Student: An aspartate on one of the target's strands meets both a lysine and a tyrosine from the starting nanobody. The target is a polymerase beta nucleotidyltransferase domain-containing protein from Bacteroides.

Target: MNRVLWQQYGLSEINGKRIMDVFSRFSEVQEAVLFGSRAKGNYRQGSDIDIAVKGTVSKDVLSALLVAFDETVLPYFVDIVVYDHIKNIALKEHIDRVGICIYSAL

Starting nanobody: QVQLVETGGGLVQPGGSLRLSCTASGFTSSTGMRTWYRQAPGKQRELVAVISRKYGIENYTDSVRGRFTISRDNTKNMVYLQMNSLKPEDTAVYYCNVQKNRSWGQGTQVTVSS

Co-folded model of the target and the binder:
């Protein structure tokens, strides 16, 4: 995967590394895709970090991810959805159109 | 800053039930994550249950699944843990927490013994 330009999405390199480090601990996560205001470029200071995860992400894995992000020193709430479980078609189309792959398990 | 007060612990026989309560004072998100953890002597604190409407989640560690139920009362900013079919291995100090809070309450002791 190519290097992510975190500052383009209003995030420091250190905070980007913290995000990557969390995902690297979960083999069930094959990809993580940034979406929402940060991906569109219209974020505000303090905006949440919206991430869609792809892979074999069960309810248990999602819970563990939420706890892991909560334990970081990231000064933002991280919102996680499981891409394959999204029922709202507009959300899924938004992610497909503007989403930025920030993590890949390769 | 958030202050957390856990209550409802006690001494109970195996197979018994207890209901733990957690009061959070200070700012908390109505949709944010609420958790219960426990810590047995000589062990690390472990996650027991998590609930969040924001993430559509109610989940439990394997050892308590089907026996414990996490719930919350948004009007009173309270979270609960209903513990049924208690076992000696459930003996621990139980702690609640809210999303992004770094401090802990004193916890409430649960002792399951014959």
């Amino acid at each position: 995967m190519n290097r992510v330009l975190w500052q383009q999405y209003g995030l420091s390199e250190i905070n980007g590394k913290r995000i990557m480090d969390v995902f690297s601990r979960f083999s069930e996560v094959q990809e993580a895709v940034l979406f929402g205001s940060r991906a569109k470029g219209n974020y505000r200071q303090g905006s949440d970090i919206d991430i869609a995860v792809k892979g074999t992400v069960s309810k248990d894995v999602l819970s563990a991810l939420l706890v892991a992000f909560d334990e970081t020193v990231l000064p933002y709430f991280v919102d996680i959805v499981v891409y394959d479980h999204i029922k709202n078609i507009a959300l899924k189309e938004h992610i497909d159109r503007v989403g930025i792959c920030i993590y890949s398990a390769l | 800053q958030v202050q957390l007060v856990e209550t409802g612990g006690g001494l109970v026989q195996p197979g018994g039930s207890l209901r733990l309560s957690c009061t959070a004072s200070g700012f908390t998100s109505s949709t944010g994550m609420r958790t219960w953890y426990r810590q047995a002597p000589g062990k690390q604190r472990e996650l027991v249950a998590v609930i969040s409407r924001k993430y559509g989640i109610e989940n439990y560690t394997d050892s308590v699944r089907g026996r414990f139920t996490i719930s919350r009362d948004n009007t009173k900013n309270m979270v609960y843990l209903q513990m049924n079919s208690l076992k000696p291995e459930d003996t621990a100090v139980y702690y609640c927490n809210v999303q992004k809070n770094r401090s802990w309450g004193q916890g409430t002791q649960v002792t399951v013994s014959s």

Tutor: That is the target's Asp79, with numbering sequential along each chain rather than by an antibody scheme. Every structure and binding effect here, however plausible, is computed rather than measured.

Student: The first candidate is Ser52Gln in the binder's CDR2, where serine makes no steady contact. Is it a downgrade?

Tutor: No, a predicted upgrade, and it becomes the working design. Gln52 hydrogen-bonds to target Asp79, probably thanks to its longer reach, and binder Phe27 now packs against target Phe77.

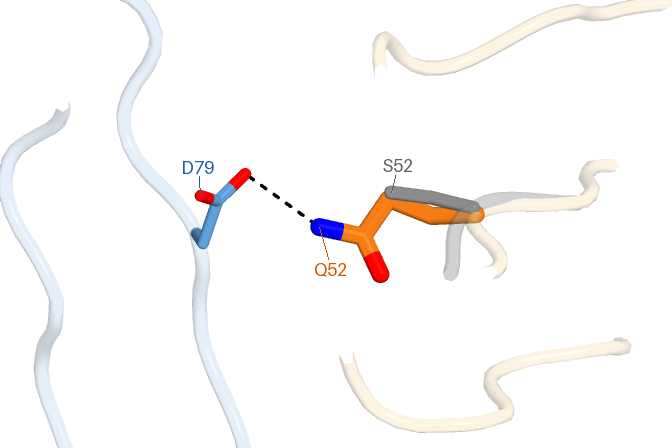
Ser52Gln near target Asp79, with the old side chain gray, the new one orange and target residues blue. Throughout, dashed lines are the polar contacts of just the one model drawn; a bond that most other predictions lack is treated as absent in the text.

Student: Take Ser29Asn, Asn59Asp and Gln99Gly, one in each CDR. Ser29 and Gln99 rest on target Phe77; Asn59 hydrogen-bonds to target Lys59 and Ser63. Does the binder hold on differently?

Tutor: Yes, it is predicted to lose much of its hold. Despite a salt bridge from Asp59 to target Lys59, the pose shifts, and binder Lys54 and Tyr55 lose contacts with target Asp79. No single substitution can be blamed.

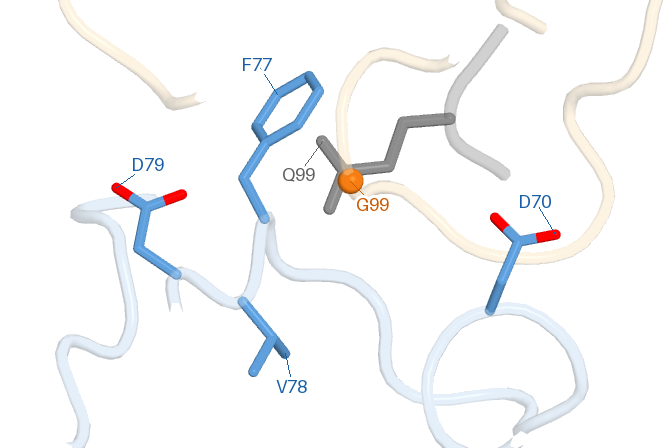
Gln99Gly with target Asp70, Phe77, Val78 and Asp79.

Student: Does Gln99Lys alone, replacing that contact with target Phe77, gain or lose affinity?

Tutor: It loses predicted affinity. Lys99 reaches target Asp70 and the backbone of Thr72 and Leu74, but the pose shifts and binder Phe27 leaves target Phe77. It may compete with binder Lys100 for that loop.

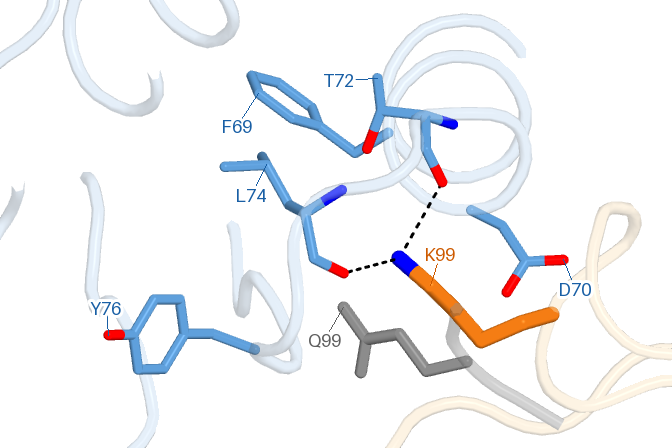
Gln99Lys with target Phe69, Asp70, Thr72, Leu74 and Tyr76.

Student: How do Thr31Gly, Arg53Gly and Ile57Phe look? Thr31 grazes target Asp48, Arg53 has no steady partner, and Ile57 packs against target Leu62 and Leu66.

Tutor: Promising: predicted binding improves, and all three join the working design. The glycines touch little, while Phe57 spreads across target Lys59, Leu62, Ser63 and Leu66. Binder Gln52 trades target Asp79 for Leu66 and the Ile80 backbone. A broad ring plausibly suits this greasy helix face, though its contribution isn't isolated.

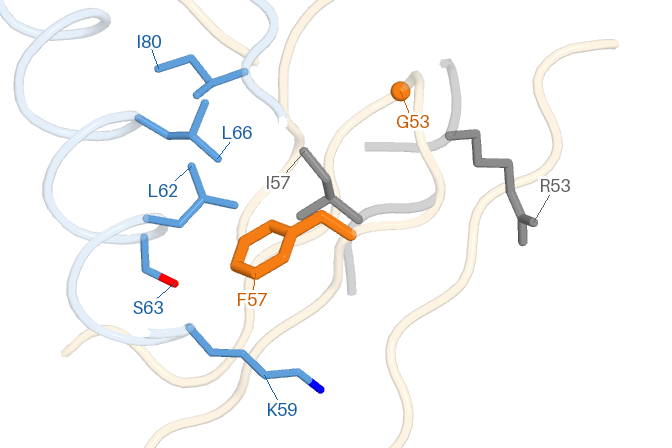
Ile57Phe and Arg53Gly with target Lys59, Leu62, Ser63, Leu66 and Ile80.

Student: Suppose we introduce Met33Leu and Gly56Asp. Met33, in CDR1, lies against target Leu66, Val67 and Asp70; Gly56 has no steady contact. What happens?

Tutor: Predicted binding increases greatly, so both are carried forward. Leu33 keeps only the hydrophobic partners, Leu66 and Val67, and Asp56 finds none. The backbones of binder Gly32 and Glu58 gain hydrogen bonds to target Asp79 and Lys59, respectively. The loops may seat better, but the credit can't be divided.

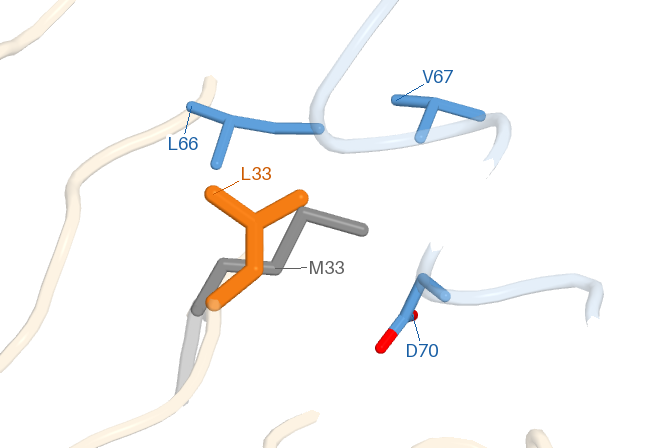
Met33Leu with target Leu66, Val67 and Asp70.

Student: Would I regret ordering Gln52Phe, Lys54His and Tyr55Trp? Gln52 touches target Leu66 and Ile80, and Lys54 forms salt bridges with target Asp48 and Asp50. Tyr55 packs against target Phe35, Asp79 and Val81 and hydrogen-bonds to Asp50.

Tutor: Probably; predicted binding gets much worse. The new rings find packing, with Trp55 reaching target Leu91, but the salt bridges and the hydrogen bonds to Ile80 and Asp50 vanish. Mostly uncharged histidine is likely a poor substitute for lysine among aspartates.

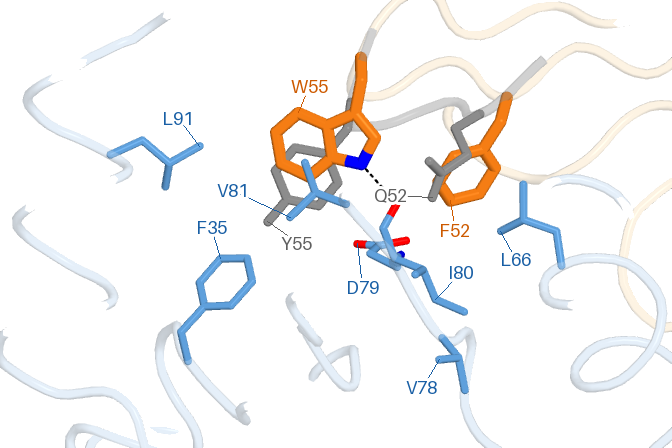
Tyr55Trp and Gln52Phe with target Phe35, Leu66, Asp79, Ile80, Val81 and Leu91.

Student: Are Gly31Lys and Phe57Tyr a downgrade? Gly31 skims target Asp48, Phe77 and Asp79, while Phe57 covers the helix face.

Tutor: Yes, a predicted downgrade. Lys31 hardly engages the aspartates. Tyr57 adds hydrogen bonds to target Lys59 and Ser63, but binder Gly32 loses target Asp79 and binder Leu33 loses target Val67. Either substitution might unsettle CDR1.

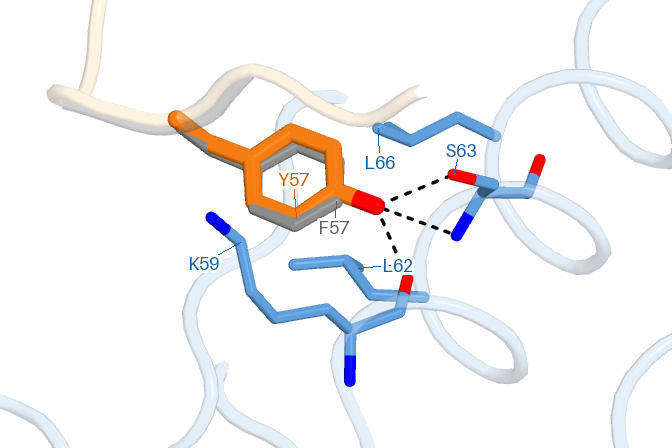
Phe57Tyr with target Lys59, Leu62, Ser63 and Leu66.

Student: Pair Phe57Tyr with Gln52Phe instead, giving up glutamine's bond to the target's Ile80 backbone. Does the hold change?

Tutor: Yes, the predicted hold weakens sharply. Phe52 packs against target Leu66 and Asp79, Tyr57 retains only Leu62, and binder Lys54 loses its bridge to target Asp48. Phenylalanine cannot replace that hydrogen bond, and its bulk may displace its neighbors.

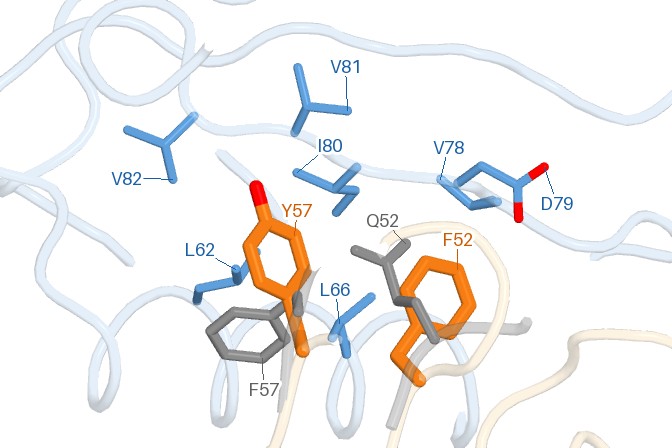
Phe57Tyr and Gln52Phe with target Leu62, Leu66, Asp79 and Ile80.

Student: Do Asn59Tyr and Gln99Asn gain or lose affinity? Asn59 now hydrogen-bonds to target Lys59, Asp60 and Ser63; Gln99 only brushes target Asp70.

Tutor: They lose predicted affinity. Asn99 rests on target Phe77. Tyr59 packs against the same helix residues but hydrogen-bonds only to Asp60, and binder Glu58 loses its bond to target Lys59. Packing may not repay the lost polar contacts.

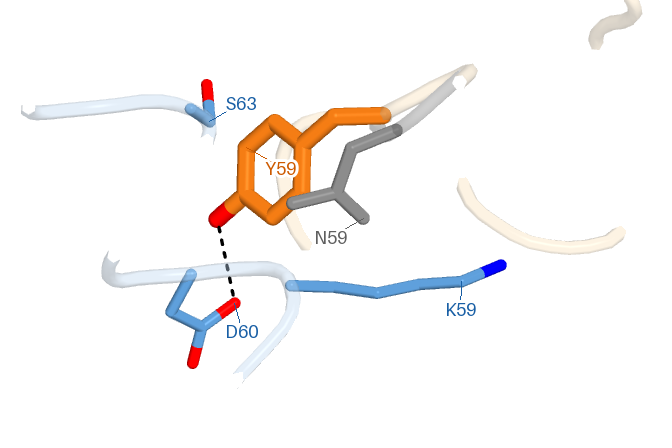
Asn59Tyr with target Lys59, Asp60 and Ser63.

Student: How do Gly31Tyr, Gln52Trp and Asn59Arg look? They replace a glancing contact near target Asp48, the bond to Ile80 and the bonds to the helix.

Tutor: Poor; predicted binding deteriorates badly. No reliable pose emerges, so contacts cannot explain it. All three side chains grow, and crowding is only a guess.

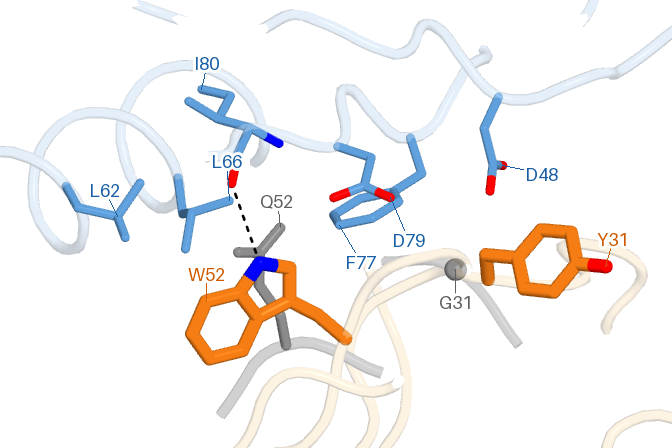
Gln52Trp and Gly31Tyr with target Asp48, Leu62, Leu66, Phe77, Asp79 and Ile80.

Student: Suppose we introduce Gly31Ala, Tyr55Phe and Asn59Thr. Gly31 touches little, Tyr55 hydrogen-bonds to target Asp50, and Asn59 to the helix. What happens?

Tutor: Predicted binding decreases steeply. Ala31 stays peripheral, and Phe55 keeps its packing and adds target Leu91 but cannot bond to Asp50. Thr59 scarcely reaches the helix, and binder Glu58 again loses target Lys59. The missing hydrogen bonds are a plausible cause.

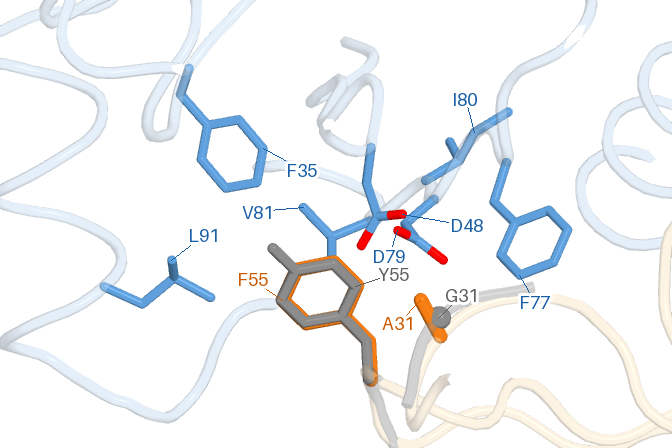
Tyr55Phe and Gly31Ala with target Phe35, Asp48, Phe77, Asp79, Val81 and Leu91.

Student: Would I regret Lys100Gly? That CDR3 lysine hydrogen-bonds to target Phe69 and Thr72 and lies against Leu74 and Phe77.

Tutor: Not really; predicted binding is essentially unchanged, and the working design stays. The Gly100 backbone bonds to target Asp70, and binder Val98 takes up packing on target Phe77, perhaps compensating. A well-connected side chain can still be dispensable.

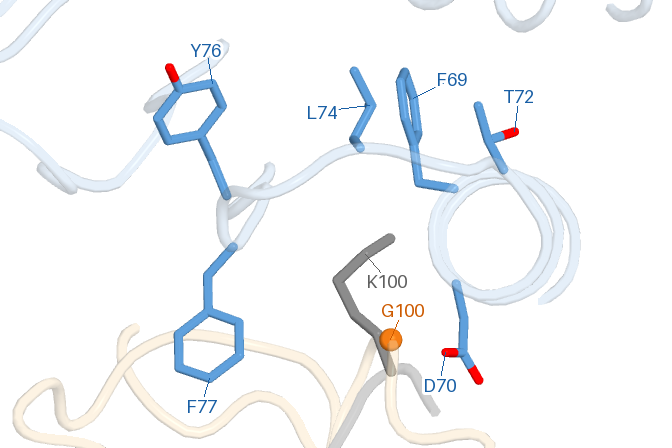
Lys100Gly with target Phe69, Asp70, Thr72, Leu74 and Phe77.

Student: Is Glu58Val a downgrade? Glu58 bonds to target Lys59 through its own backbone.

Tutor: No, a lateral move in the predictions, and it isn't kept. Val58 only grazes target Lys59, suggesting that neither the glutamate nor that bond is crucial.

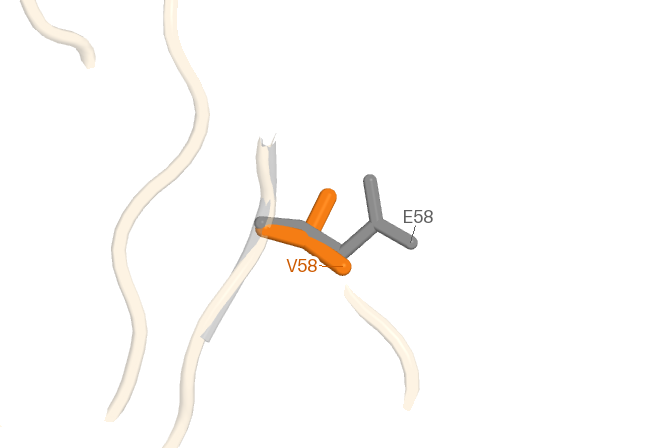
Glu58Val, with no target residue close enough to be drawn.

Student: Do Leu33Phe, Phe57Trp and Arg102Thr change the hold? Leu33 meets target Leu66 and Val67, Phe57 the helix face, and Arg102 target Glu71.

Tutor: Not really; the predicted hold is about the same, so they aren't adopted. Phe33 trades Val67 for Asp70, Trp57 covers the same residues, and Thr102 loses contact, while binder Glu58 forms a salt bridge with target Lys59. The helix seems to tolerate larger rings, though opposing effects could cancel.

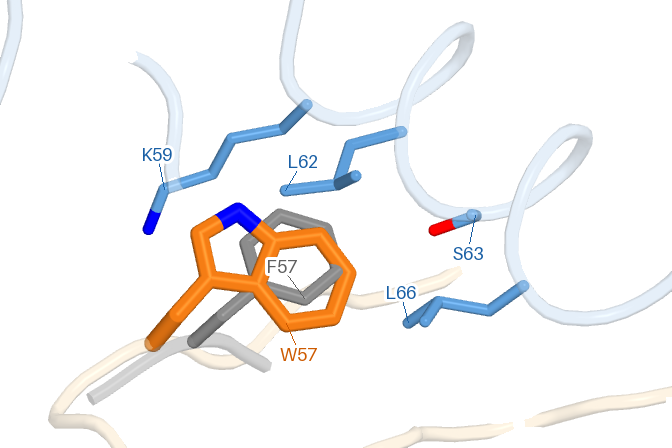
Phe57Trp with target Lys59, Leu62, Ser63 and Leu66.

Student: Do Gly32Phe and Tyr55Phe gain or lose affinity? Gly32's backbone bonds to target Asp79, and Tyr55's hydroxyl to target Asp50.

Tutor: Neither, by prediction, so the working design stands. Both bonds disappear, but Phe55 extends its packing to target Ile80 and Leu91, and binder Lys54 gains a bridge to target Asp79. The hydroxyl therefore looks expendable, which points toward Asn59Thr or Gly31Ala in the earlier Tyr55Phe candidate.

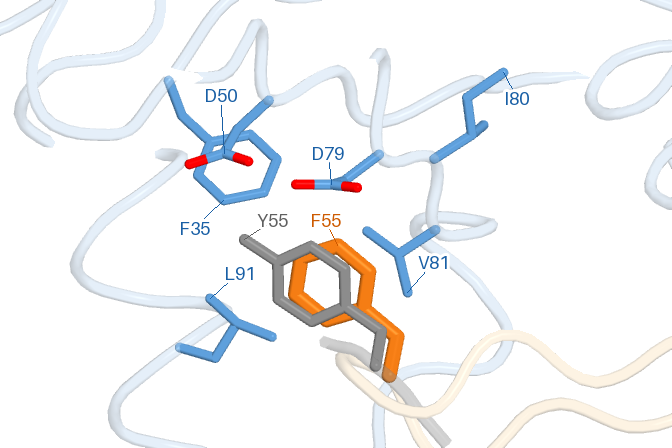
Tyr55Phe with target Phe35, Asp50, Asp79, Ile80, Val81 and Leu91.

Student: How does Asn59Glu look, replacing the amide that bonds to target Lys59, Asp60 and Ser63?

Tutor: Poor; predicted binding deteriorates. Glu59 packs against target Lys59 and Ser63, but loses the hydrogen bonds and brings negative charge beside target Asp60. Both probably count against it.

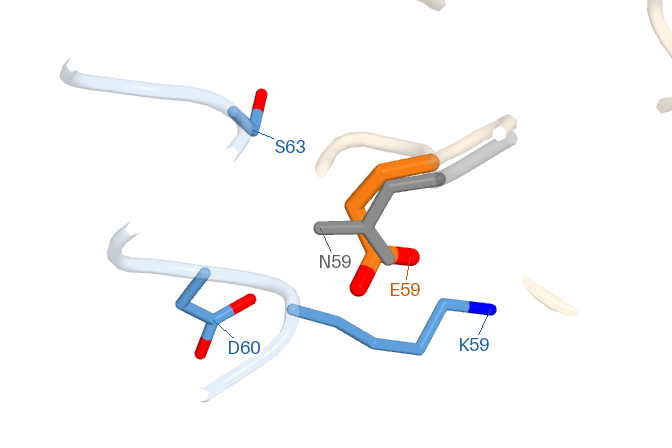
Asn59Glu with target Lys59, Asp60 and Ser63.

Student: Which design is best overall?

Tutor: The one carrying Thr31Gly, Met33Leu, Ser52Gln, Arg53Gly, Gly56Asp and Ile57Phe. It is predicted to bind far better than the start, with a confidently modelled interface.

Its sequence: QVQLVETGGGLVQPGGSLRLSCTASGFTSSGGLRTWYRQAPGKQRELVAVIQGKYDFENYTDSVRGRFTISRDNTKNMVYLQMNSLKPEDTAVYYCNVQKNRSWGQGTQVTVSS

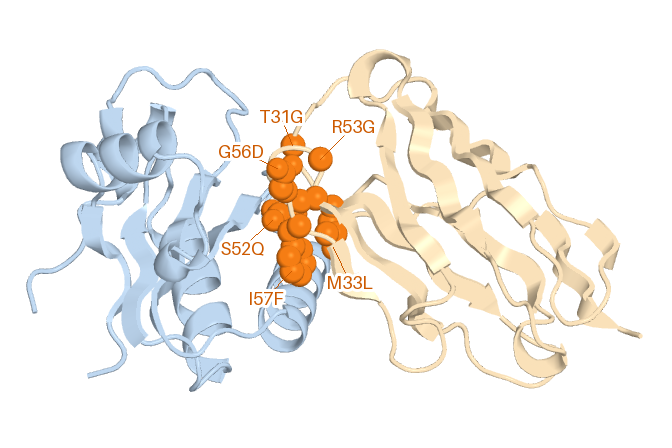
The whole final complex, with the target pale blue, the binder pale orange and side chains that differ from the start as orange spheres.

Student: So what does this target want?

Tutor: The predictions favor hydrophobic cover for its helix around Leu62, Leu66 and Val67, supplied by leucine at binder position 33 and phenylalanine at 57; larger rings there bring no evident gain. They favor glutamine at 52 to reach the target's Ile80 backbone, lysine at 54 beside target Asp48 and Asp50, and tyrosine or phenylalanine at 55 over target Phe35 and Val81. At binder position 59, asparagine's compact amide appears to suit the polar patch of target Lys59, Asp60 and Ser63, and every candidate replacing it fares worse.

The predictions argue against lysine at binder position 99 and acidic residues at 59. They also disfavor bulky rings at 52 and anything larger than glycine at 31, though that evidence comes only from combined substitutions. Binder positions 58 and 100 look tolerant of change.